Designing a Minibinder for ThiS

Our target is ThiS, a small bacterial sulfur carrier protein involved in thiamine biosynthesis.

Target sequence: MSESSSRSPESERRGEGAATAASALAVTINGERRVVDSGTTVTELLVQLGLGDRRVAVERNREVVPRAEHASTTLSDGDTLEVVGFVGGG

Starting binder, 93 residues: SVAEKLINLIKSAKASPKLKELFIQMFELIRLFITEEEVSNIYKLLKDEIKEDPEVIFQMMYLLVKNVARKQKGEDKKKLEEMIKKAEEFIAQ

Folding the sequences together gives this model.
């Protein structure tokens, strides 16, 4: 399992996953790292998370993102996001 | 006042009385740590959001309390964290 180190450097260096490296961003969502494409908006992120237009609040870099701005707010490398949604709704 | 407008906005939301009471408790707690301008900014944010999904404003207040808590130390931080935990228990329902 050095082998996790066998996270094959050439695979990463070759960059099919990292073929989006110039266009790929590392963000932290609810404390967990995630890679998204450059240009990803908050709206698109929510879709990728399975949340779509559900009842969620989003904080980006310690600031709440108004829902009206989700579609126009693009993520940056190193962004920290909190996404909170009620289950079951009310 | 703007704070009164915000409380009235919360009371008018279509949500359970328990959730509204929790939200008011959260707001009253963070008022101790934020400026009147910040209160005004929160009101503007929540006023617009209540039209789309009234319950989302409670999730937003929860995030605001967490943000305030990050800036505090000692007993103030502990008090905010206790409120956050109470809110998370509601959300998990």
């Amino acid at each position: 399992m050095s082998e996790s180190s066998s996270r094959s450097p050439e695979s990463e260096r070759r960059g099919e996953g990292a073929a989006t490296a110039a266009s790929a961003l590392a963000v932290t969502i609810n404390g967990e790292r995630r890679v998204v494409d450059s240009g990803t908006t908050v709206t698109e992120l929510l879709v990728q998370l399975g949340l779509g237009d559900r009842r969620v609040a989003v904080e980006r870099n310690r600031e709440v993102v108004p829902r009206a701005e989700h579609a126009s707010t693009t993520l940056s490398d190193g962004d920290t996001l909190e996404v909170v949604g009620f289950v079951g709704g009310g | 006042s703007v704070a009164e407008k915000l409380i009235n906005l919360i009371k008018s939301a279509k949500a359970s009385p328990k959730l509204k009471e929790l939200f008011i408790q959260m707001f009253e707690l963070i008022r101790l740590f934020i400026t009147e301008e910040e209160v005004s900014n929160i009101y503007k944010l929540l006023k617009d959001e209540i039209k789309e999904d009234p319950e989302v404003i409670f999730q937003m207040m929860y995030l605001l309390v967490k943000n305030v808590a990050r800036k505090q130390k000692g007993e103030d931080k502990k008090k905010l964290e206790e409120m956050i935990k109470k809110a998370e228990e509601f959300i998990a329902q």

The site on ThiS includes strand residues Ala57 to Glu59, Glu82 and Val84, the helical Arg67, and neighbouring loops, among them the tail that carries Phe86. Every structure and binding outcome here comes from computation, with no experiment behind it.

Our starting binder has no reliable modelled placement on ThiS, and it is the first incumbent. Each mutant makes one change to the incumbent and replaces it only if predicted to be better.

Is the predicted effect of E49D on affinity positive, negative, or null? Result: positive. The binder now settles into a defined position, with Asp49, on its third helix, just grazing the target's Arg67. A shorter acidic side chain may fit better beside that positive residue, though so faint a contact hardly explains the gain. This mutant becomes the incumbent.

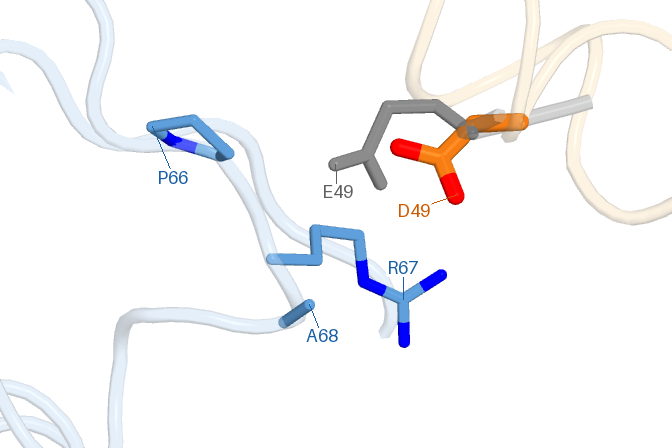
E49D near the target's Pro66, Arg67 and Ala68, with the old side chain gray, the new one orange and target residues blue. The close-ups each come from a single predicted structure, whose polar contacts are dashed; a bond that most other predictions lack is treated as absent in the text.

Is N67Y predicted to bind more strongly than the incumbent, or more weakly? Result: far more weakly. Asn67, on the binder's fourth helix, hydrogen bonds to the target's Glu59. With tyrosine there, the binder has no dependable placement, perhaps because a rigid ring cannot fit where the small amide sits.

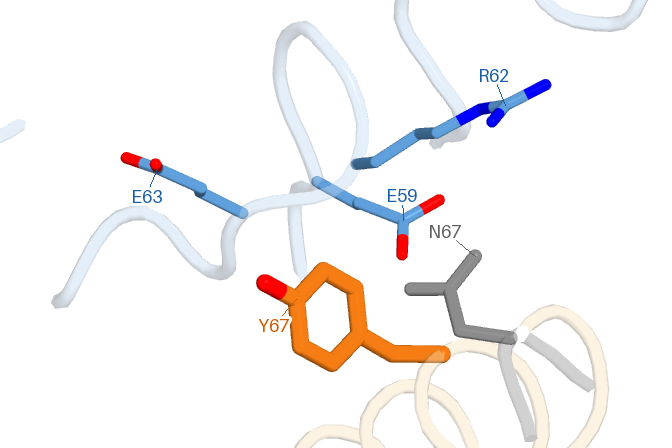
N67Y beside the target's Glu59, Arg62 and Glu63.

A quick check on I91W: predicted gain, loss, or wash? Result: a loss. Ile91, on the binder's fifth helix, rests against the target's Phe86 and makes a backbone hydrogen bond with its Val87. Tryptophan leaves the docking uncertain, and may be too bulky to lie along this tail.

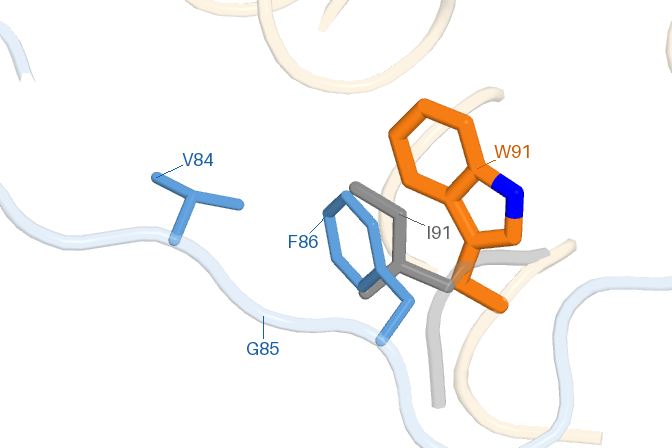
I91W with the target's Val84, Gly85 and Phe86.

Does K66I raise predicted affinity, lower it, or leave it alone? Result: it lowers it. The binder's Lys66, on the fourth helix, has no lasting contact with ThiS, yet isoleucine unsettles the whole complex. The contacts offer no explanation.

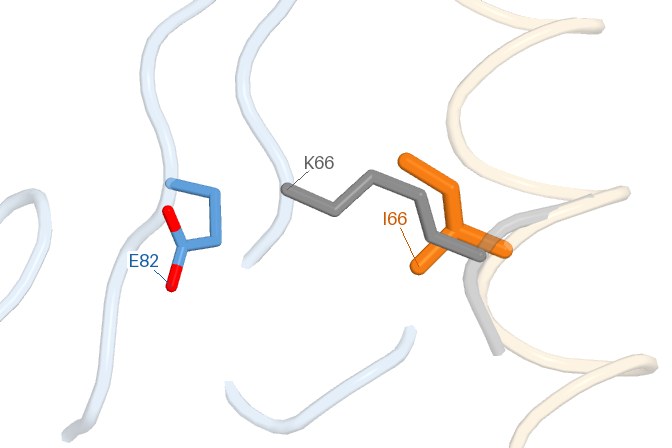
K66I and the target's Glu82.

Which better describes V56W in the prediction, a stronger binder or a weaker one? Result: a much weaker one. The binder's Val56, on the fourth helix, nestles among the target's Arg55, Val56, Ala57 and Arg67. With tryptophan no clear binding mode remains, suggesting that this spot has little spare room.

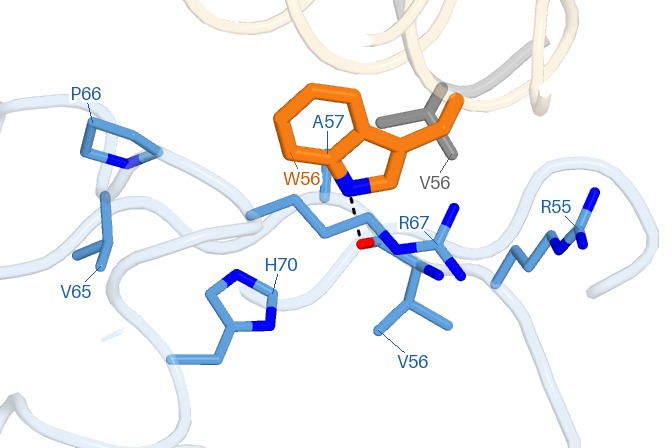
V56W amid the target's Arg55 to Ala57, Val65 to Arg67, and His70.

And V56A: computed gain, loss, or wash? Result: a large loss. This mutant also fails to dock convincingly. Alanine lacks two of valine's carbons and probably cannot fill the same space, so size appears to matter in both directions.

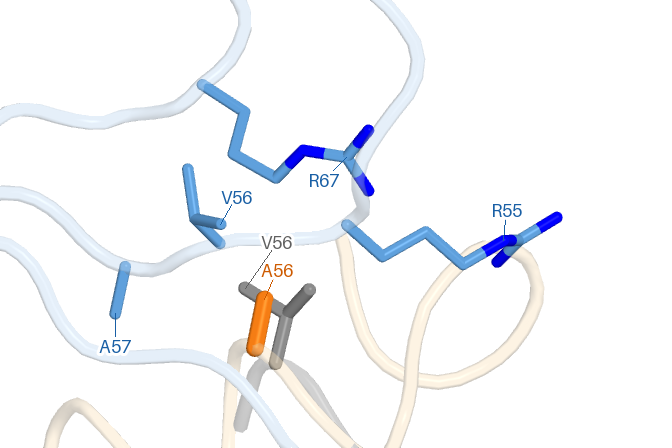
V56A laid onto the earlier design's pose, with the target's Arg55, Val56, Ala57 and Arg67.

Is the expected effect of Q59R positive, negative, or null? Result: strongly negative. Gln59, on the binder's fourth helix, hydrogen bonds to the backbone of the target's Ala57 and lies against its Val84, Gly85 and Phe86. Arginine leaves no trustworthy placement, plausibly because it pushes a long, charged side chain into a mostly nonpolar patch.

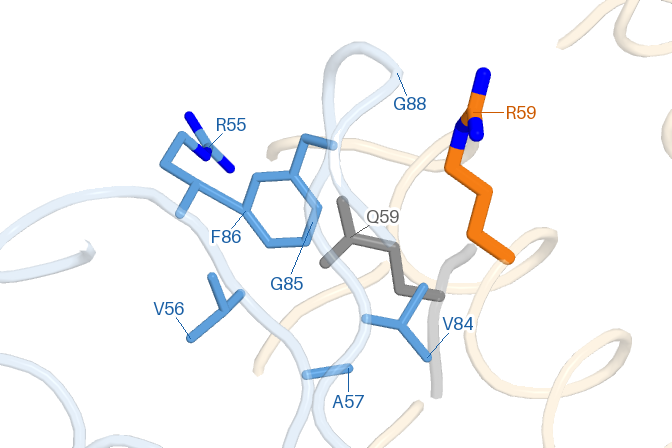
Q59R among the target's Arg55 to Ala57 and Val84 to Phe86.

Does F58W model as a stronger binder than the incumbent, or a weaker one? Result: a far weaker one. The binder's Phe58, on the same helix, leans on the target's Phe86. Tryptophan is also aromatic, but the complex becomes ill defined, so the size and shape of the ring likely matter.

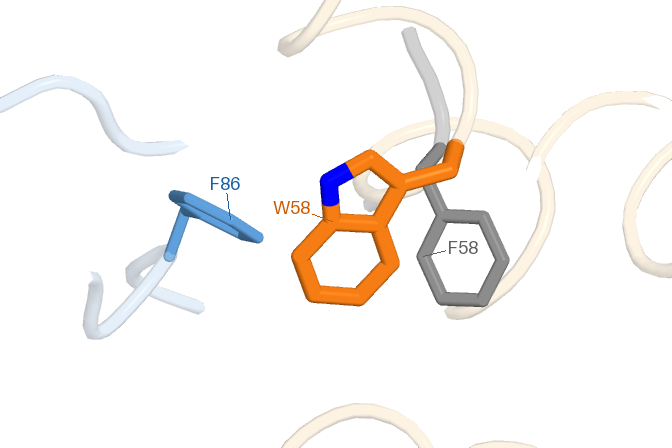
F58W next to the target's Phe86.

What about V56E: predicted gain, loss, or wash? Result: a large loss. Two target arginines flank the binder's Val56, yet glutamate gives no settled complex. Taken with tryptophan and alanine, this suggests that the position needs a snug nonpolar fit, which opposite charge cannot replace.

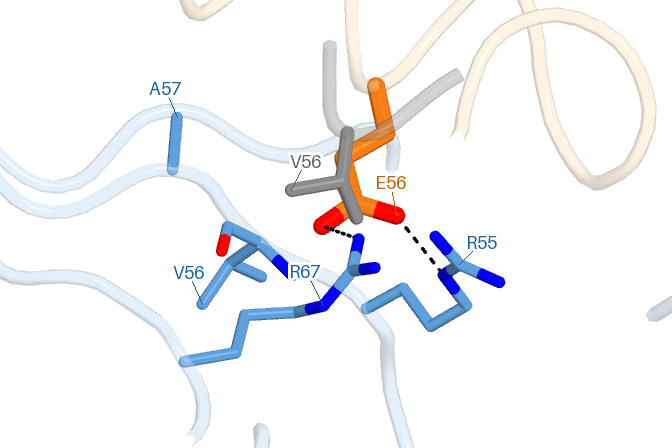
V56E with the target's Arg55, Val56, Ala57 and Arg67.

Is the modelled effect of Q59L on affinity positive, negative, or null? Result: strongly positive. Leucine gives up glutamine's hydrogen bond to the target's Ala57, keeps the contacts with its Val84, Gly85 and Phe86, and also reaches its Val56. Covering this greasy patch with hydrocarbon seems worth more than the hydrogen bond, which fits arginine's poor showing too. The incumbent is now E49D+Q59L.

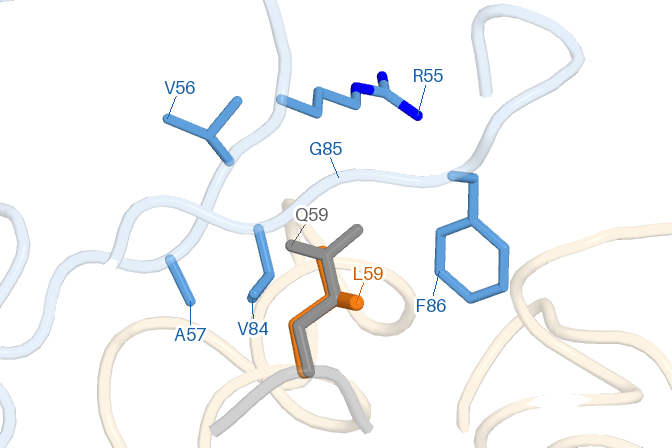
Q59L among the target's Arg55 to Ala57 and Val84 to Phe86.

Should we expect T35S to bind more strongly or more weakly? Result: neither; the prediction is about the same. Position 35 lies in a binder loop, where neither threonine nor serine steadily touches ThiS, so removing a methyl group presumably matters little. Thr35 stays.

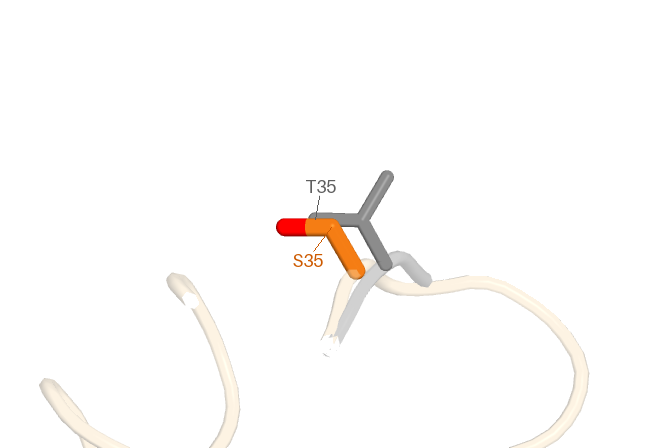
T35S, with no target residue near enough to draw.

Now I91Y: computed gain, loss, or wash? Result: a large loss. Tyrosine still meets the target's Phe86, but the backbone hydrogen bond to its Val87 disappears. The binder's Val56 also parts from the target's Val56, and the binder's Arg70 from the target's Arg62. As with tryptophan, a large ring here seems to disturb the wider fit.

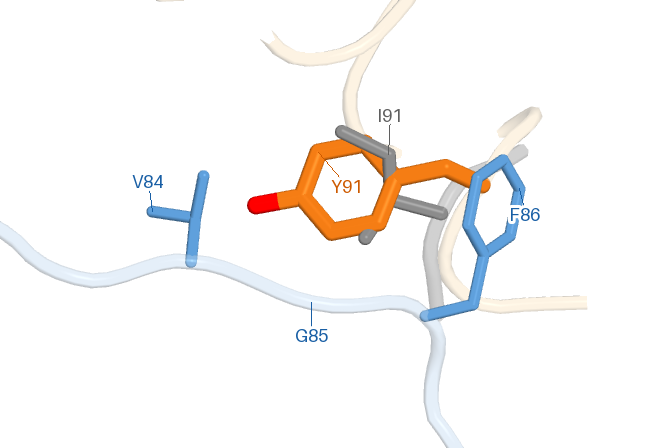
I91Y with the target's Val84, Gly85 and Phe86.

Does I57G move predicted affinity up, down, or not at all? Result: up. Position 57, on the binder's fourth helix, makes no steady target contact before or after, but its neighbours rearrange. The binder's Asp49 gains a hydrogen bond to the backbone of the target's Arg67, and its Glu55 settles against the target's Arg55. The binder's Met60 shifts from the target's Arg67 to Pro66, and the two Val56 residues lose touch.

Glycine usually destabilises a helix, but removing the side chain here may let the binder seat itself differently. The incumbent becomes E49D+Q59L+I57G.

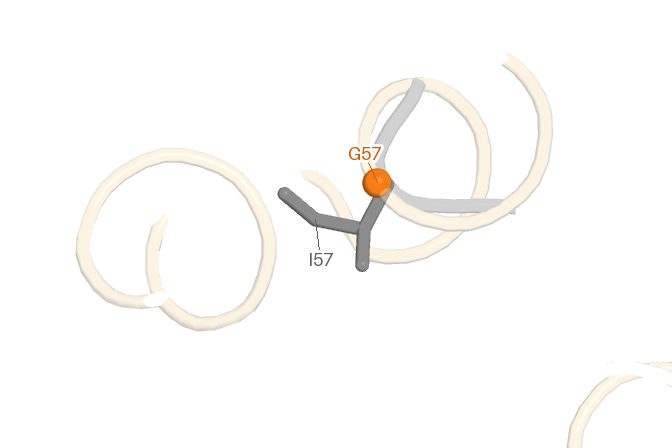
I57G, with no target residue close enough to show.

Is L19Y a stronger or a weaker binder in the model? Result: a weaker one. Leu19, on the binder's second helix, only brushes the target's Phe86, and tyrosine makes no persistent target contact. That small difference hardly accounts for the drop; the ring might disturb the binder's own packing.

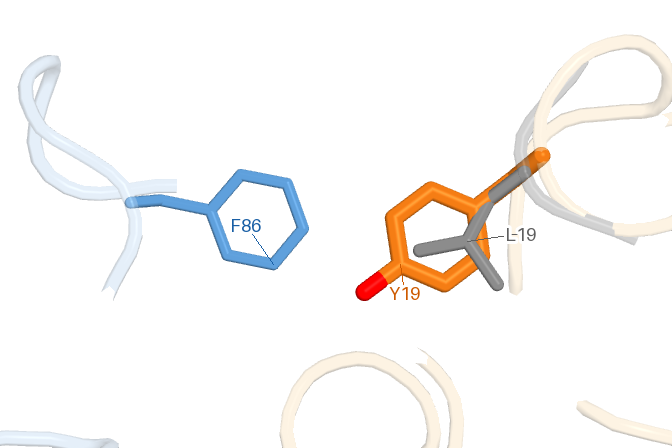
L19Y and the target's Phe86.

Consider R70E: predicted gain, loss, or wash? Result: a loss. Arg70, on the binder's fourth helix, lies against the target's Arg62 despite their like charges. Glutamate forms a salt bridge with Arg62, but the binder's Ile91 loses its backbone hydrogen bond to the target's Val87. An attractive local pairing may thus come at a cost to the fit elsewhere.

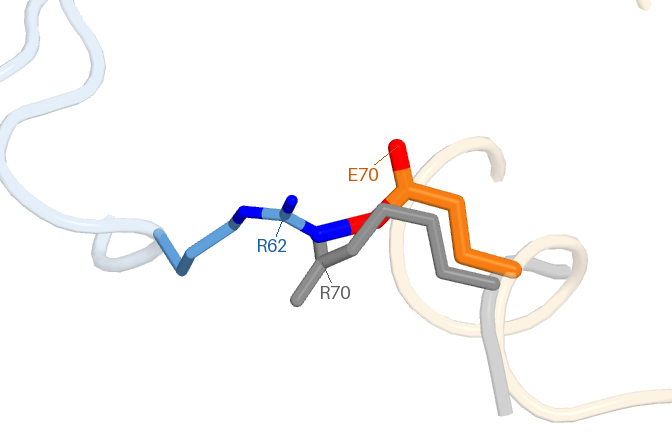
R70E facing the target's Arg62.

Is the computed effect of R70Q positive, negative, or null? Result: essentially null. Glutamine removes the like charge and hydrogen bonds to the target's Arg62. Since neither this nor glutamate helps, repulsion between the arginines is probably not limiting, and the binder keeps Arg70.

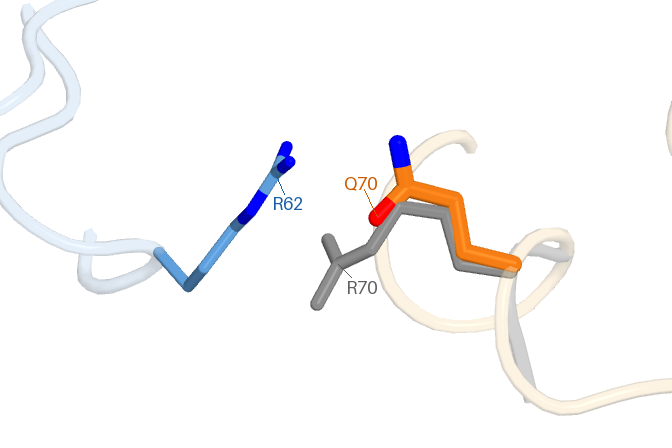
R70Q facing the target's Arg62.

Is N67R predicted to be stronger than the incumbent, or weaker? Result: neither; it is roughly equivalent. In the incumbent, Asn67 hydrogen bonds to the target's Glu59 and the backbone of its Arg62. Arginine trades both for a salt bridge with the target's Glu63. The binder's Leu63 also gains contact with the target's Val64, and its Arg70 pairs with the target's Glu82. These exchanges seem to cancel, with flexible arginine accommodated where tyrosine is not. Asn67 stays.

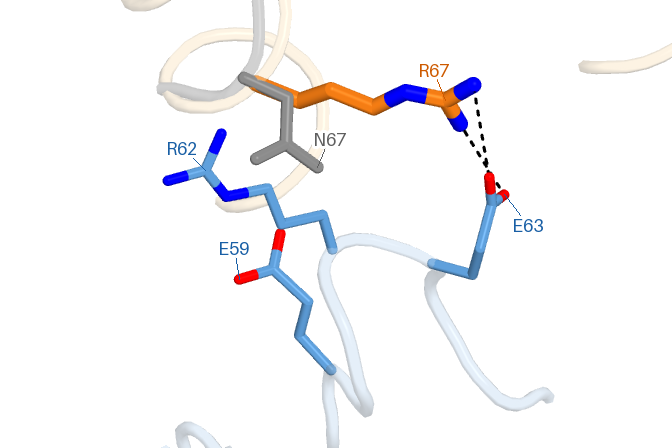
N67R beside the target's Glu59, Arg62 and Glu63.

And M60F: expected gain, loss, or wash? Result: a large loss. Met60, on the binder's fourth helix, rests on the target's Val64 and Pro66. Phenylalanine leaves Pro66 and touches the target's Ala57, Val64, Val65 and Arg67, while the binder's Ile91 picks up the target's Val84. However, the binder's Asp49 loses its hydrogen bond and packing with the target's Arg67, and its Glu55 no longer rests on the target's Arg55. The stiff ring probably displaces contacts more useful than those it adds.

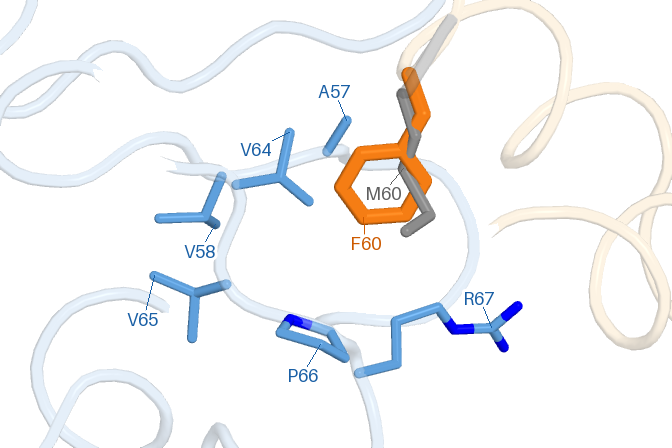
M60F among the target's Ala57, Val58 and Val64 to Arg67.

The best design overall is E49D+Q59L+I57G, predicted to bind far better than the start and with a confidently modelled interface.

Final sequence: SVAEKLINLIKSAKASPKLKELFIQMFELIRLFITEEEVSNIYKLLKDDIKEDPEVGFLMMYLLVKNVARKQKGEDKKKLEEMIKKAEEFIAQ

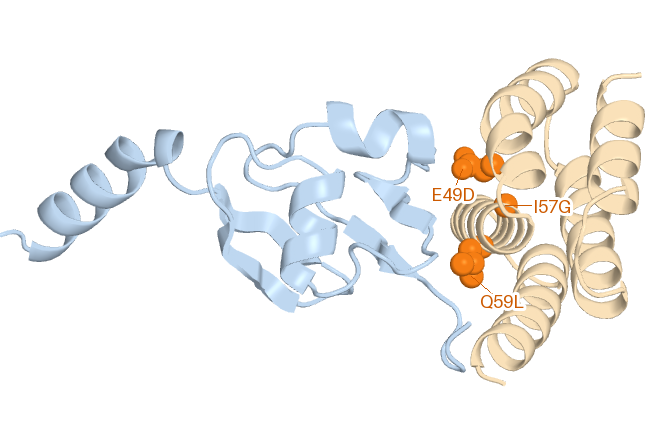
The whole final complex, with the target pale blue, the binder pale orange and the side chains that differ from the start as orange spheres.

So what does ThiS want from a binder? The predictions favor a helix that lays well-fitted nonpolar side chains across its strands and tail. On the binder, that means valine at 56 between the target's Arg55 and Arg67, leucine at 59 against its Val56 and Val84 to Phe86, and flexible methionine at 60 on its Val64 and Pro66. The binder's Phe58 and Ile91 hold the target's Phe86, with Ile91 also bonding to the tail's backbone. The binder's Leu45, Tyr62, Leu63, Leu64 and Phe90 extend this surface, though none is varied here.

Around the edge, the predictions favor the binder's short Asp49 at the target's Arg67, with glycine at binder position 57 apparently helping indirectly. The binder's Asp53 and Glu55, also untested, form salt bridges with the target's Arg55. Binder position 67 accepts asparagine or arginine, and 70 accepts arginine or glutamine.

The predictions argue against larger aromatic side chains at binder positions 19, 56, 58, 60, 67 and 91, against alanine or glutamate at 56, and against arginine at 59, isoleucine at 66 and glutamate at 70. Judge each change by the whole modelled interface, since a new salt bridge or extra packing can accompany weaker predicted binding.